# Minibinder variants against an Rrf2 family regulator

The target is an Rrf2 family transcriptional regulator from Eubacteriales.

Target sequence: MEYAITILDGLYHNGSMSAKELSEMKNIPSPFIYRILKRLEEGGILSIKRGPKGGYSLCRNCDELTLCDIIDVFDNTFLVIECMKKEYECSRNHKSDCCMHGEFGRIQNVLRTEFKKKSLTSLFE

Starting binder sequence: SETPFEYIWELAVQNSDKLKKAGSPAEQFDVLYESLKDFLKDWEKEDLEKAKKVDEAMKIVEELKAKHGKKEKPYTVDELLDIIAEKENQ

In silico complex, binder last:
Amino acid sequence: MEYAITILDGLYHNGSMSAKELSEMKNIPSPFIYRILKRLEEGGILSIKRGPKGGYSLCRNCDELTLCDIIDVFDNTFLVIECMKKEYECSRNHKSDCCMHGEFGRIQNVLRTEFKKKSLTSLFE
Amino acid sequence: SETPFEYIWELAVQNSDKLKKAGSPAEQFDVLYESLKDFLKDWEKEDLEKAKKVDEAMKIVEELKAKHGKKEKPYTVDELLDIIAEKENQ
Repeated sequence: MEYAITILDGLYHNGSMSAKELSEMKNIPSPFIYRILKRLEEGGILSIKRGPKGGYSLCRNCDELTLCDIIDVFDNTFLVIECMKKEYECSRNHKSDCCMHGEFGRIQNVLRTEFKKKSLTSLFE
Repeated sequence: SETPFEYIWELAVQNSDKLKKAGSPAEQFDVLYESLKDFLKDWEKEDLEKAKKVDEAMKIVEELKAKHGKKEKPYTVDELLDIIAEKENQ
């Protein structure tokens, strides 16, 4: 998460950059940067120019992106409890009877709402 | 400074779609090898030091194919990145 925001900050200010340039500028370990760049490209936030003179660039406007969008890219959606997982099927009766599911569901929604409040542009400037 | 492994990781990211479509690990390593070969063509005339590192990366991919290429089920891209990282630490 932190490394992803740092990478996007670098691309926002400098335009297209190679993984090596990002690793050196932001002091991100080489093994981690390739995994993060892969996730960001798969999430539609970066585009790749292939080849030895290639690099990574933002393909979406940071005015339209939020921290919530970045969290969602990593399949590391902030989940307060496991019954919030997509693969967790809960009968209406089960979820309505569970005090933990109800309260943590409310908290989860508050946190996601807070993550949506500011654009990445406002964060980088 | 760049290592040969950084070129292999880069090309794994750049070729994720092809690696996902490959029918076996041997084909996945062939994708990486051919991509490195294309890199080498672009750099042989421009940067001899980088070309030598890409050539070393091609040899590493051949070693990985020999060790991991006989498995029937292809690796995920994340598994390939892990395999490459393990090789670097040897």

Nothing here has been assayed; all structures and effects on binding are computed predictions.

## Swaps to Leu10, Gln77 and Trp81

The starting binder is the first reference, the design against which candidates are compared. This candidate has leucine in place of Glu10, glutamine in place of Val77 and tryptophan in place of Leu81. Glu10 lies against target Tyr34 and hydrogen-bonds to Tyr56, while Val77 and Leu81 rest on target Lys38 and Arg35, respectively.

Predicted binding is far weaker, and no reliable pose emerges. The loss cannot be assigned to any one swap.

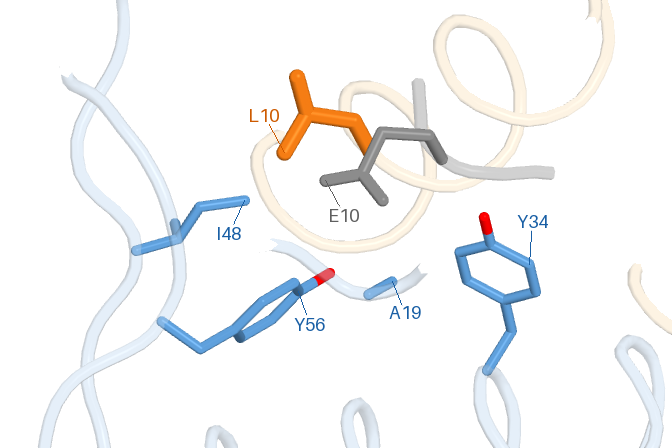
Leucine (orange) in place of Glu10 (gray), with target Ala19, Tyr34, Ile48 and Tyr56 in blue. These views use one predicted model apiece and draw its polar contacts as dashes; a bond that most other predictions lack is treated as absent in the text.

## Swap to Ile10

Isoleucine in place of Glu10 changes only the residue that meets target Tyr34 and Tyr56.

The candidate is predicted to bind more weakly, and its placement is uncertain. Isoleucine's side chain cannot hydrogen-bond to Tyr56, which may explain the loss.

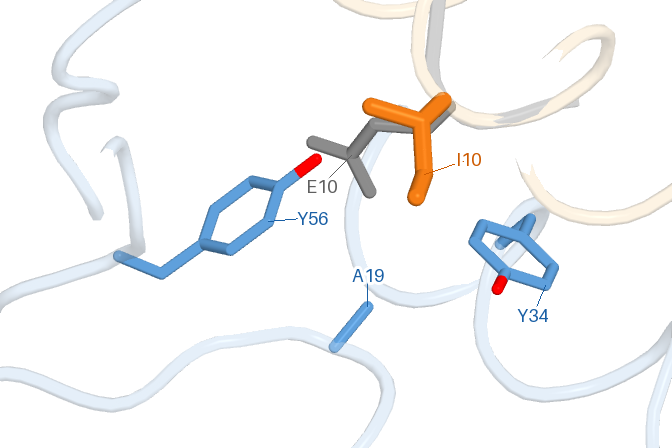
Isoleucine in place of Glu10, with target Ala19, Tyr34 and Tyr56.

## Swaps to Leu13, Tyr46 and Gln78

The swaps are leucine in place of Val13, tyrosine in place of Glu46 and glutamine in place of Asp78. Val13 nestles among target Tyr34, Lys38 and Tyr56. Glu46 forms a salt bridge with target Lys53, as Asp78 does with target Arg35, Lys38 and Arg39.

This is a much poorer predicted binder, with no dependable pose. Removing acids that face a basic surface is a plausible cause, though the larger leucine could also crowd its site.

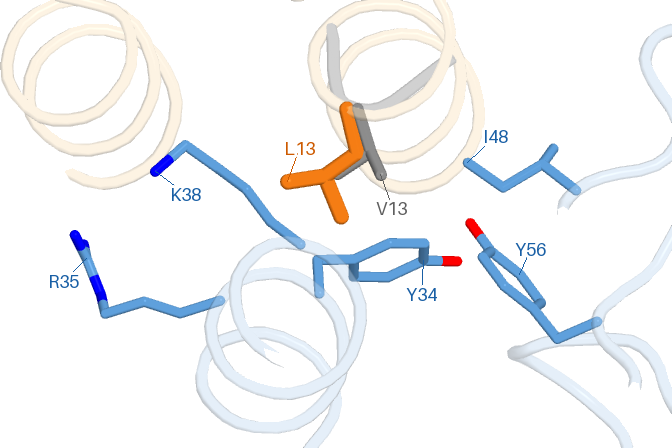
Leucine in place of Val13, overlaid on the reference pose, with target Tyr34, Lys38 and Tyr56.

## Swaps to Tyr1, Trp2 and Tyr81

This candidate carries tyrosine in place of Ser1, tryptophan in place of Glu2 and tyrosine in place of Leu81. In the binder's opening loop, Ser1 makes a backbone hydrogen bond with target Lys20, and Glu2 leans on that lysine. Leu81, on helix 4, touches target Arg35.

The combination is predicted to weaken binding. The modelled complex is too uncertain to show which aromatic ring, if any, fits badly.

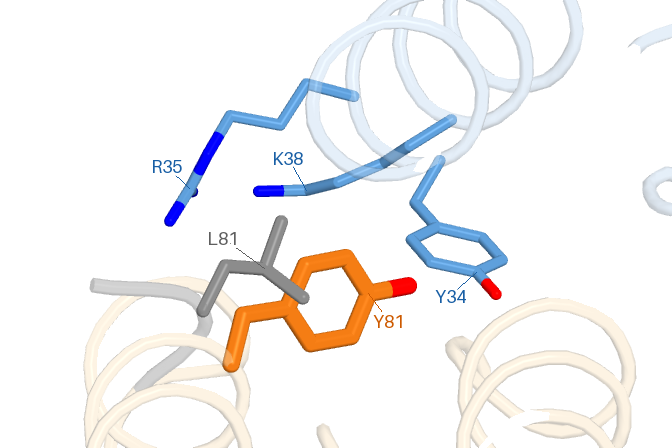
Tyrosine in place of Leu81, with target Tyr34, Arg35 and Lys38.

## Swaps to Asp2, Lys46 and His78

The binder takes aspartate in place of Glu2, lysine in place of Glu46 and histidine in place of Asp78. Glu2 touches target Lys20, Glu46 pairs with target Lys53, and Asp78 pairs with target Arg35, Lys38 and Arg39.

These swaps are expected to hurt badly, and the binder cannot be placed with confidence. Charge is a likely reason: Lys46 could repel target Lys53, and histidine lacks aspartate's negative charge.

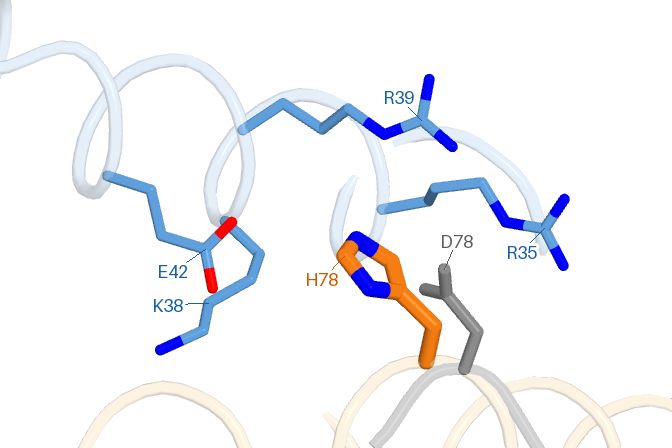
Histidine in place of Asp78, with target Arg35, Lys38, Arg39 and Glu42.

## Swaps to Ile2, Ala39 and Phe81

Here the binder has isoleucine in place of Glu2, alanine in place of Phe39 and phenylalanine in place of Leu81. Glu2 meets target Lys20, Phe39 covers Gly51 and Pro52 in a target loop, and Leu81 meets target Arg35.

Predicted binding is about the same, so the reference stays. Phe81 spreads across target Tyr34, Arg35 and Lys38, but Ile2 only grazes the lysine and Ala39 finds no lasting partner. Binder Glu6 also loses its hydrogen bond to target Ser30, and binder Asp42 leaves target Pro52. Gains and losses may cancel.

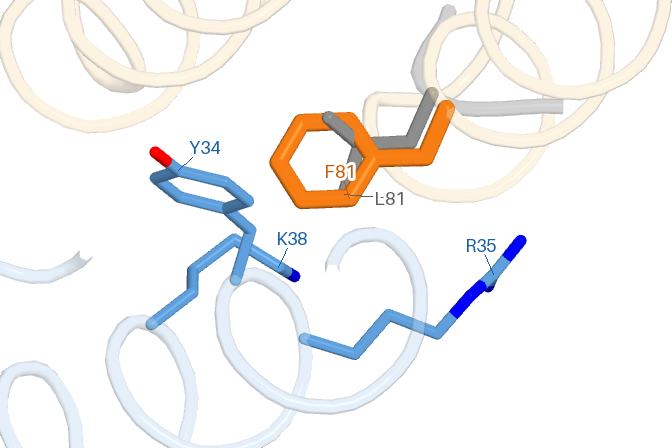
Phenylalanine in place of Leu81, with target Tyr34, Arg35 and Lys38.

## Swap to Asp14

Aspartate in place of Gln14 alters a helix 1 residue that lies against target Ile48 and Arg50 and makes backbone-mediated hydrogen bonds with Arg50 and Gly51.

The candidate is predicted to bind far more weakly and has no trustworthy pose. Aspartate is shorter and its side chain cannot donate a hydrogen bond, so it probably fails to hold this loop despite the nearby arginine.

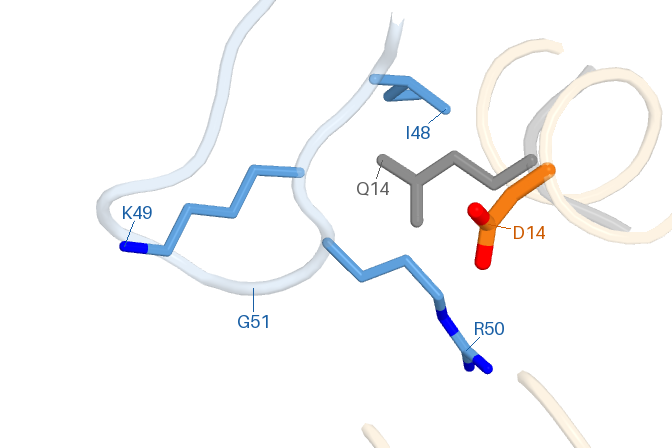
Aspartate in place of Gln14, with target Ile48, Lys49, Arg50 and Gly51.

## Swap to Met9

Methionine in place of Trp9 replaces a helix 1 ring system that rests on target Ser30, Pro31 and Tyr34.

The swap is predicted to strengthen binding, and this candidate becomes the reference. Met9 keeps the Pro31 and Tyr34 contacts, and binder Leu81 now reaches Tyr34 too. A less bulky side chain may let the binder settle better around that tyrosine.

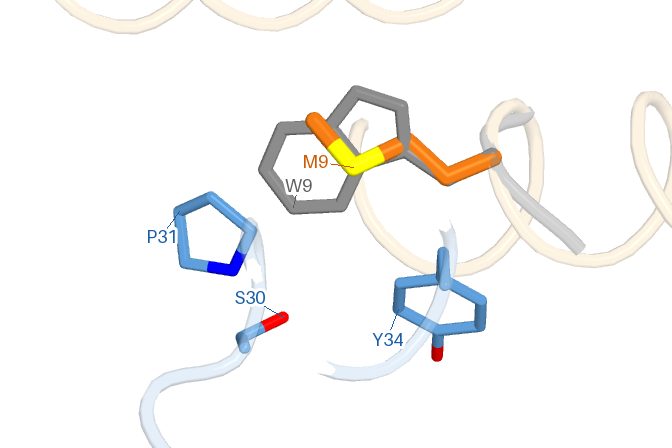
Methionine in place of Trp9, with target Ser30, Pro31 and Tyr34.

## Swaps to Gln2, Thr6 and Met20

The Met9 reference receives glutamine in place of Glu2, threonine in place of Glu6 and methionine in place of its own Lys20. Glu2 touches target Lys20, while Glu6 forms a salt bridge with that lysine, hydrogen-bonds to target Ser30 and lies against Tyr34. Binder Lys20 pairs with target Glu42.

Predicted binding is much weaker, with no well-defined pose. The missing salt bridges may be responsible, though their effects cannot be separated.

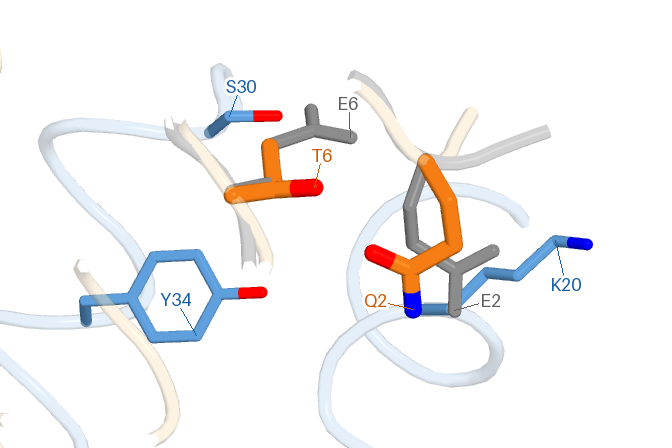
Threonine in place of Glu6 and glutamine in place of Glu2, with target Lys20, Ser30 and Tyr34.

## Swaps to Gln1, Glu13 and Tyr82

This candidate has glutamine in place of Ser1, glutamate in place of Val13 and tyrosine in place of Asp82. Ser1 just brushes target Lys20, Val13 sits among target Tyr34, Lys38 and Tyr56, and Asp82 pairs with target Arg35.

It is a far poorer predicted binder, and its contacts are uncertain. Burying a charge between tyrosines could be costly, as could giving up the salt bridge.

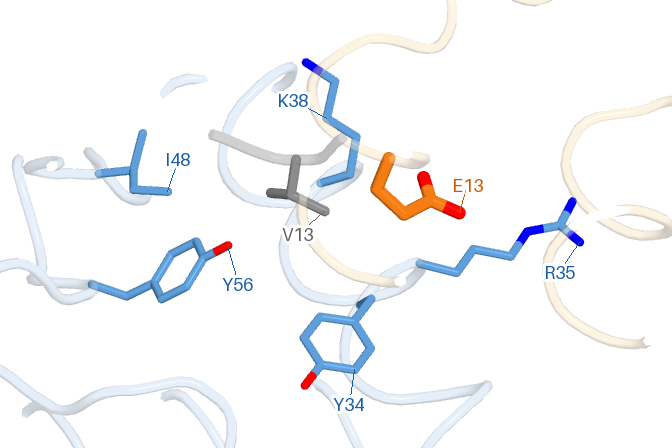
Glutamate in place of Val13, with target Tyr34, Lys38 and Tyr56.

## Swap to Pro2

Proline in place of Glu2 changes the loop residue that leans on target Lys20.

Predicted binding is essentially unchanged, and the swap is not kept. Pro2 still meets the lysine, and binder Glu6 gains a backbone hydrogen bond with target Tyr34. Position 2 appears not to need a charge.

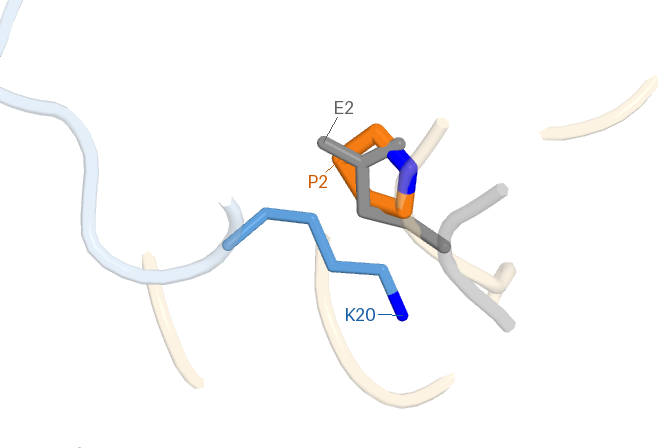
Proline in place of Glu2, with target Lys20.

## Swaps to Trp2, Gly14 and Gln82

The swaps are tryptophan in place of Glu2, glycine in place of Gln14 and glutamine in place of Asp82. Glu2 contacts target Lys20, Gln14 engages target Ile48, Arg50 and Gly51, and Asp82 pairs with target Arg35.

Together they are predicted to weaken binding greatly, leaving no credible pose. Glycine removes the side chain facing the target loop and may loosen helix 1, while the lost charge at position 82 may add to the cost.

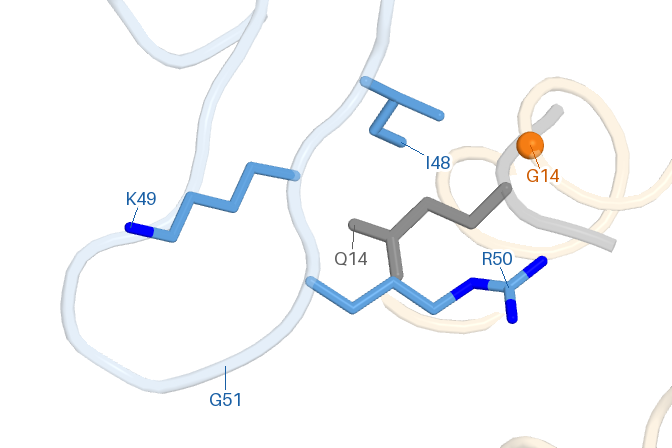
Glycine in place of Gln14, with target Ile48, Lys49, Arg50 and Gly51.

## Swap to Leu82

Leucine in place of Asp82 is the only change, at a helix 4 position that forms a salt bridge with target Arg35.

The swap is expected to hurt. Leu82 hardly reaches the arginine, and binder Asp78 loses its bridge to it as well. This suggests that the acid matters, in keeping with the tyrosine and glutamine candidates at this position.

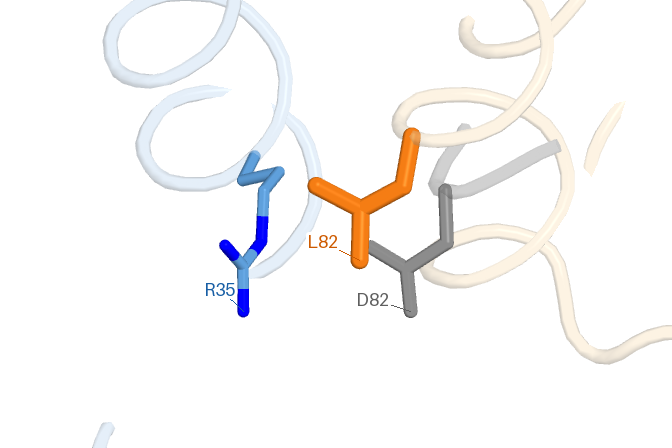
Leucine in place of Asp82, with target Arg35.

## Swaps to Asp6, Tyr42 and Phe81

The binder takes aspartate in place of Glu6, tyrosine in place of Asp42 and phenylalanine in place of Leu81. Glu6 contacts target Lys20, Ser30 and Tyr34, Asp42 rests on target Pro52, and Leu81 lies against target Tyr34 and Arg35.

This candidate is predicted to bind far more tightly and becomes the reference, with Met9 retained. Asp6 keeps the salt bridge to target Lys20 and hydrogen-bonds to Tyr34 instead of Ser30. Tyr42 covers target Pro52 and Lys53, while Phe81 spans target Tyr34, Arg35 and Lys38. Binder Gln14 loses touch with target Ile48, and binder Asp78 no longer pairs with target Arg35.

The rings probably cover more nonpolar surface, including the hydrocarbon stems of the basic side chains. Still, no single swap can be credited.

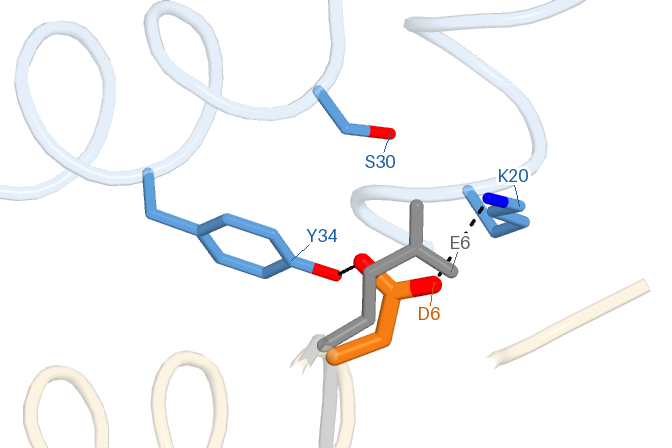
Aspartate in place of Glu6, with target Lys20, Ser30 and Tyr34.

## Swap to Thr81

Threonine in place of Phe81 exchanges the ring lying across target Tyr34, Arg35 and Lys38 for a small polar side chain.

Predicted binding is weaker. Thr81 makes only glancing contact with Arg35, and binder Asp6 loses its hydrogen bond to target Tyr34. Threonine is probably too small to cover this patch.

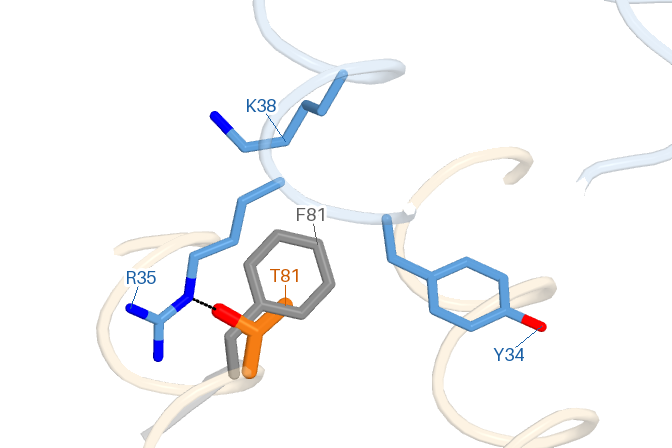
Threonine in place of Phe81, with target Tyr34, Arg35 and Lys38.

## Swaps to Tyr9, Tyr43 and Met81

This candidate carries tyrosine in place of Met9, tyrosine in place of Trp43 and methionine in place of Phe81. In the reference, Met9 touches target Tyr34, Trp43 sits on target Pro52, and Phe81 covers target Tyr34, Arg35 and Lys38.

It is predicted to bind about as well, and the reference stands. Tyr9 meets target Pro31 and Tyr34, and Tyr43 stays on Pro52 while hydrogen-bonding to its backbone. Met81 holds target Tyr34 and Arg35 but misses Lys38, a loss the added contacts may offset.

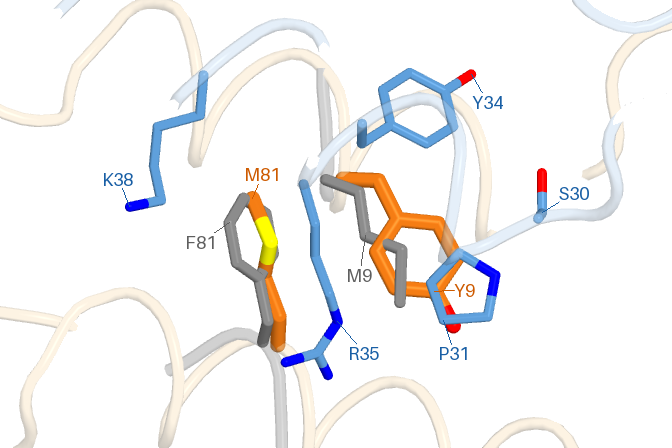
Methionine in place of Phe81 and tyrosine in place of Met9, with target Pro31, Tyr34, Arg35 and Lys38.

## Swap to Pro2 alongside Asp6

Proline in place of Glu2 returns in the current reference, where the glutamate still rests on target Lys20.

Predicted binding again holds steady, so Glu2 stays. Proline makes the same contact, which suggests that either residue serves.

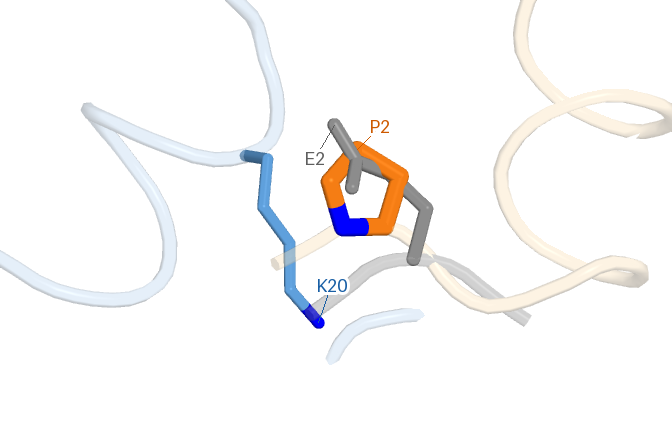
Proline in place of Glu2, beside target Lys20.

## What the target wants from a binder

The best design has methionine in place of Trp9, aspartate in place of Glu6, tyrosine in place of Asp42 and phenylalanine in place of Leu81. It is predicted to bind far more tightly than the start, and its interface is modelled with confidence.

Final binder sequence: SETPFDYIMELAVQNSDKLKKAGSPAEQFDVLYESLKDFLKYWEKEDLEKAKKVDEAMKIVEELKAKHGKKEKPYTVDELFDIIAEKENQ

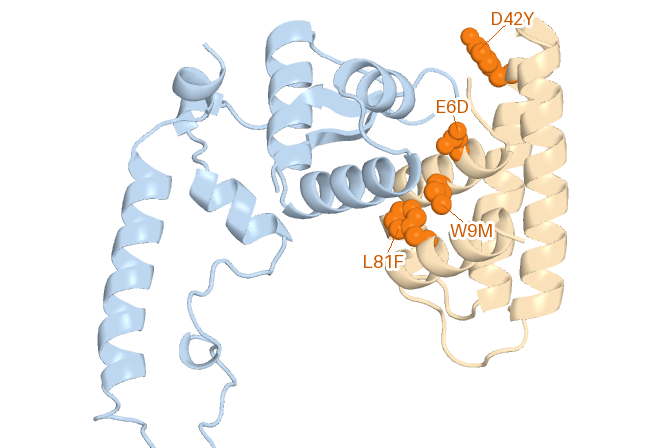
The whole final complex, with the target pale blue, the binder pale orange and the side chains that differ from the start as orange spheres.

The predictions favor nonpolar cover around target Tyr34, supplied by binder Val13, methionine rather than tryptophan at position 9, and a sizeable hydrophobic residue such as phenylalanine at 81. Along the target loop from Arg50 to Lys53, they favor the hydrogen bonds of binder Gln14, with aromatic residues at binder positions 39, 42 and 43 around target Pro52.

The favored design also matches the target's polar groups. Binder Asp6, Asp78 and Asp82 pair with target Lys20, Lys38 and Arg35, respectively, binder Lys20 pairs with target Glu42, and binder Glu10 hydrogen-bonds to target Tyr56. Binder position 2 accepts glutamate or proline alike.

Predictions for single swaps argue against isoleucine at 10, aspartate at 14, threonine at 81 and leucine at 82. Less certainly, since the evidence comes from combined swaps, they also disfavor a charge at 13 and the removal of the binder's other salt-bridging residues.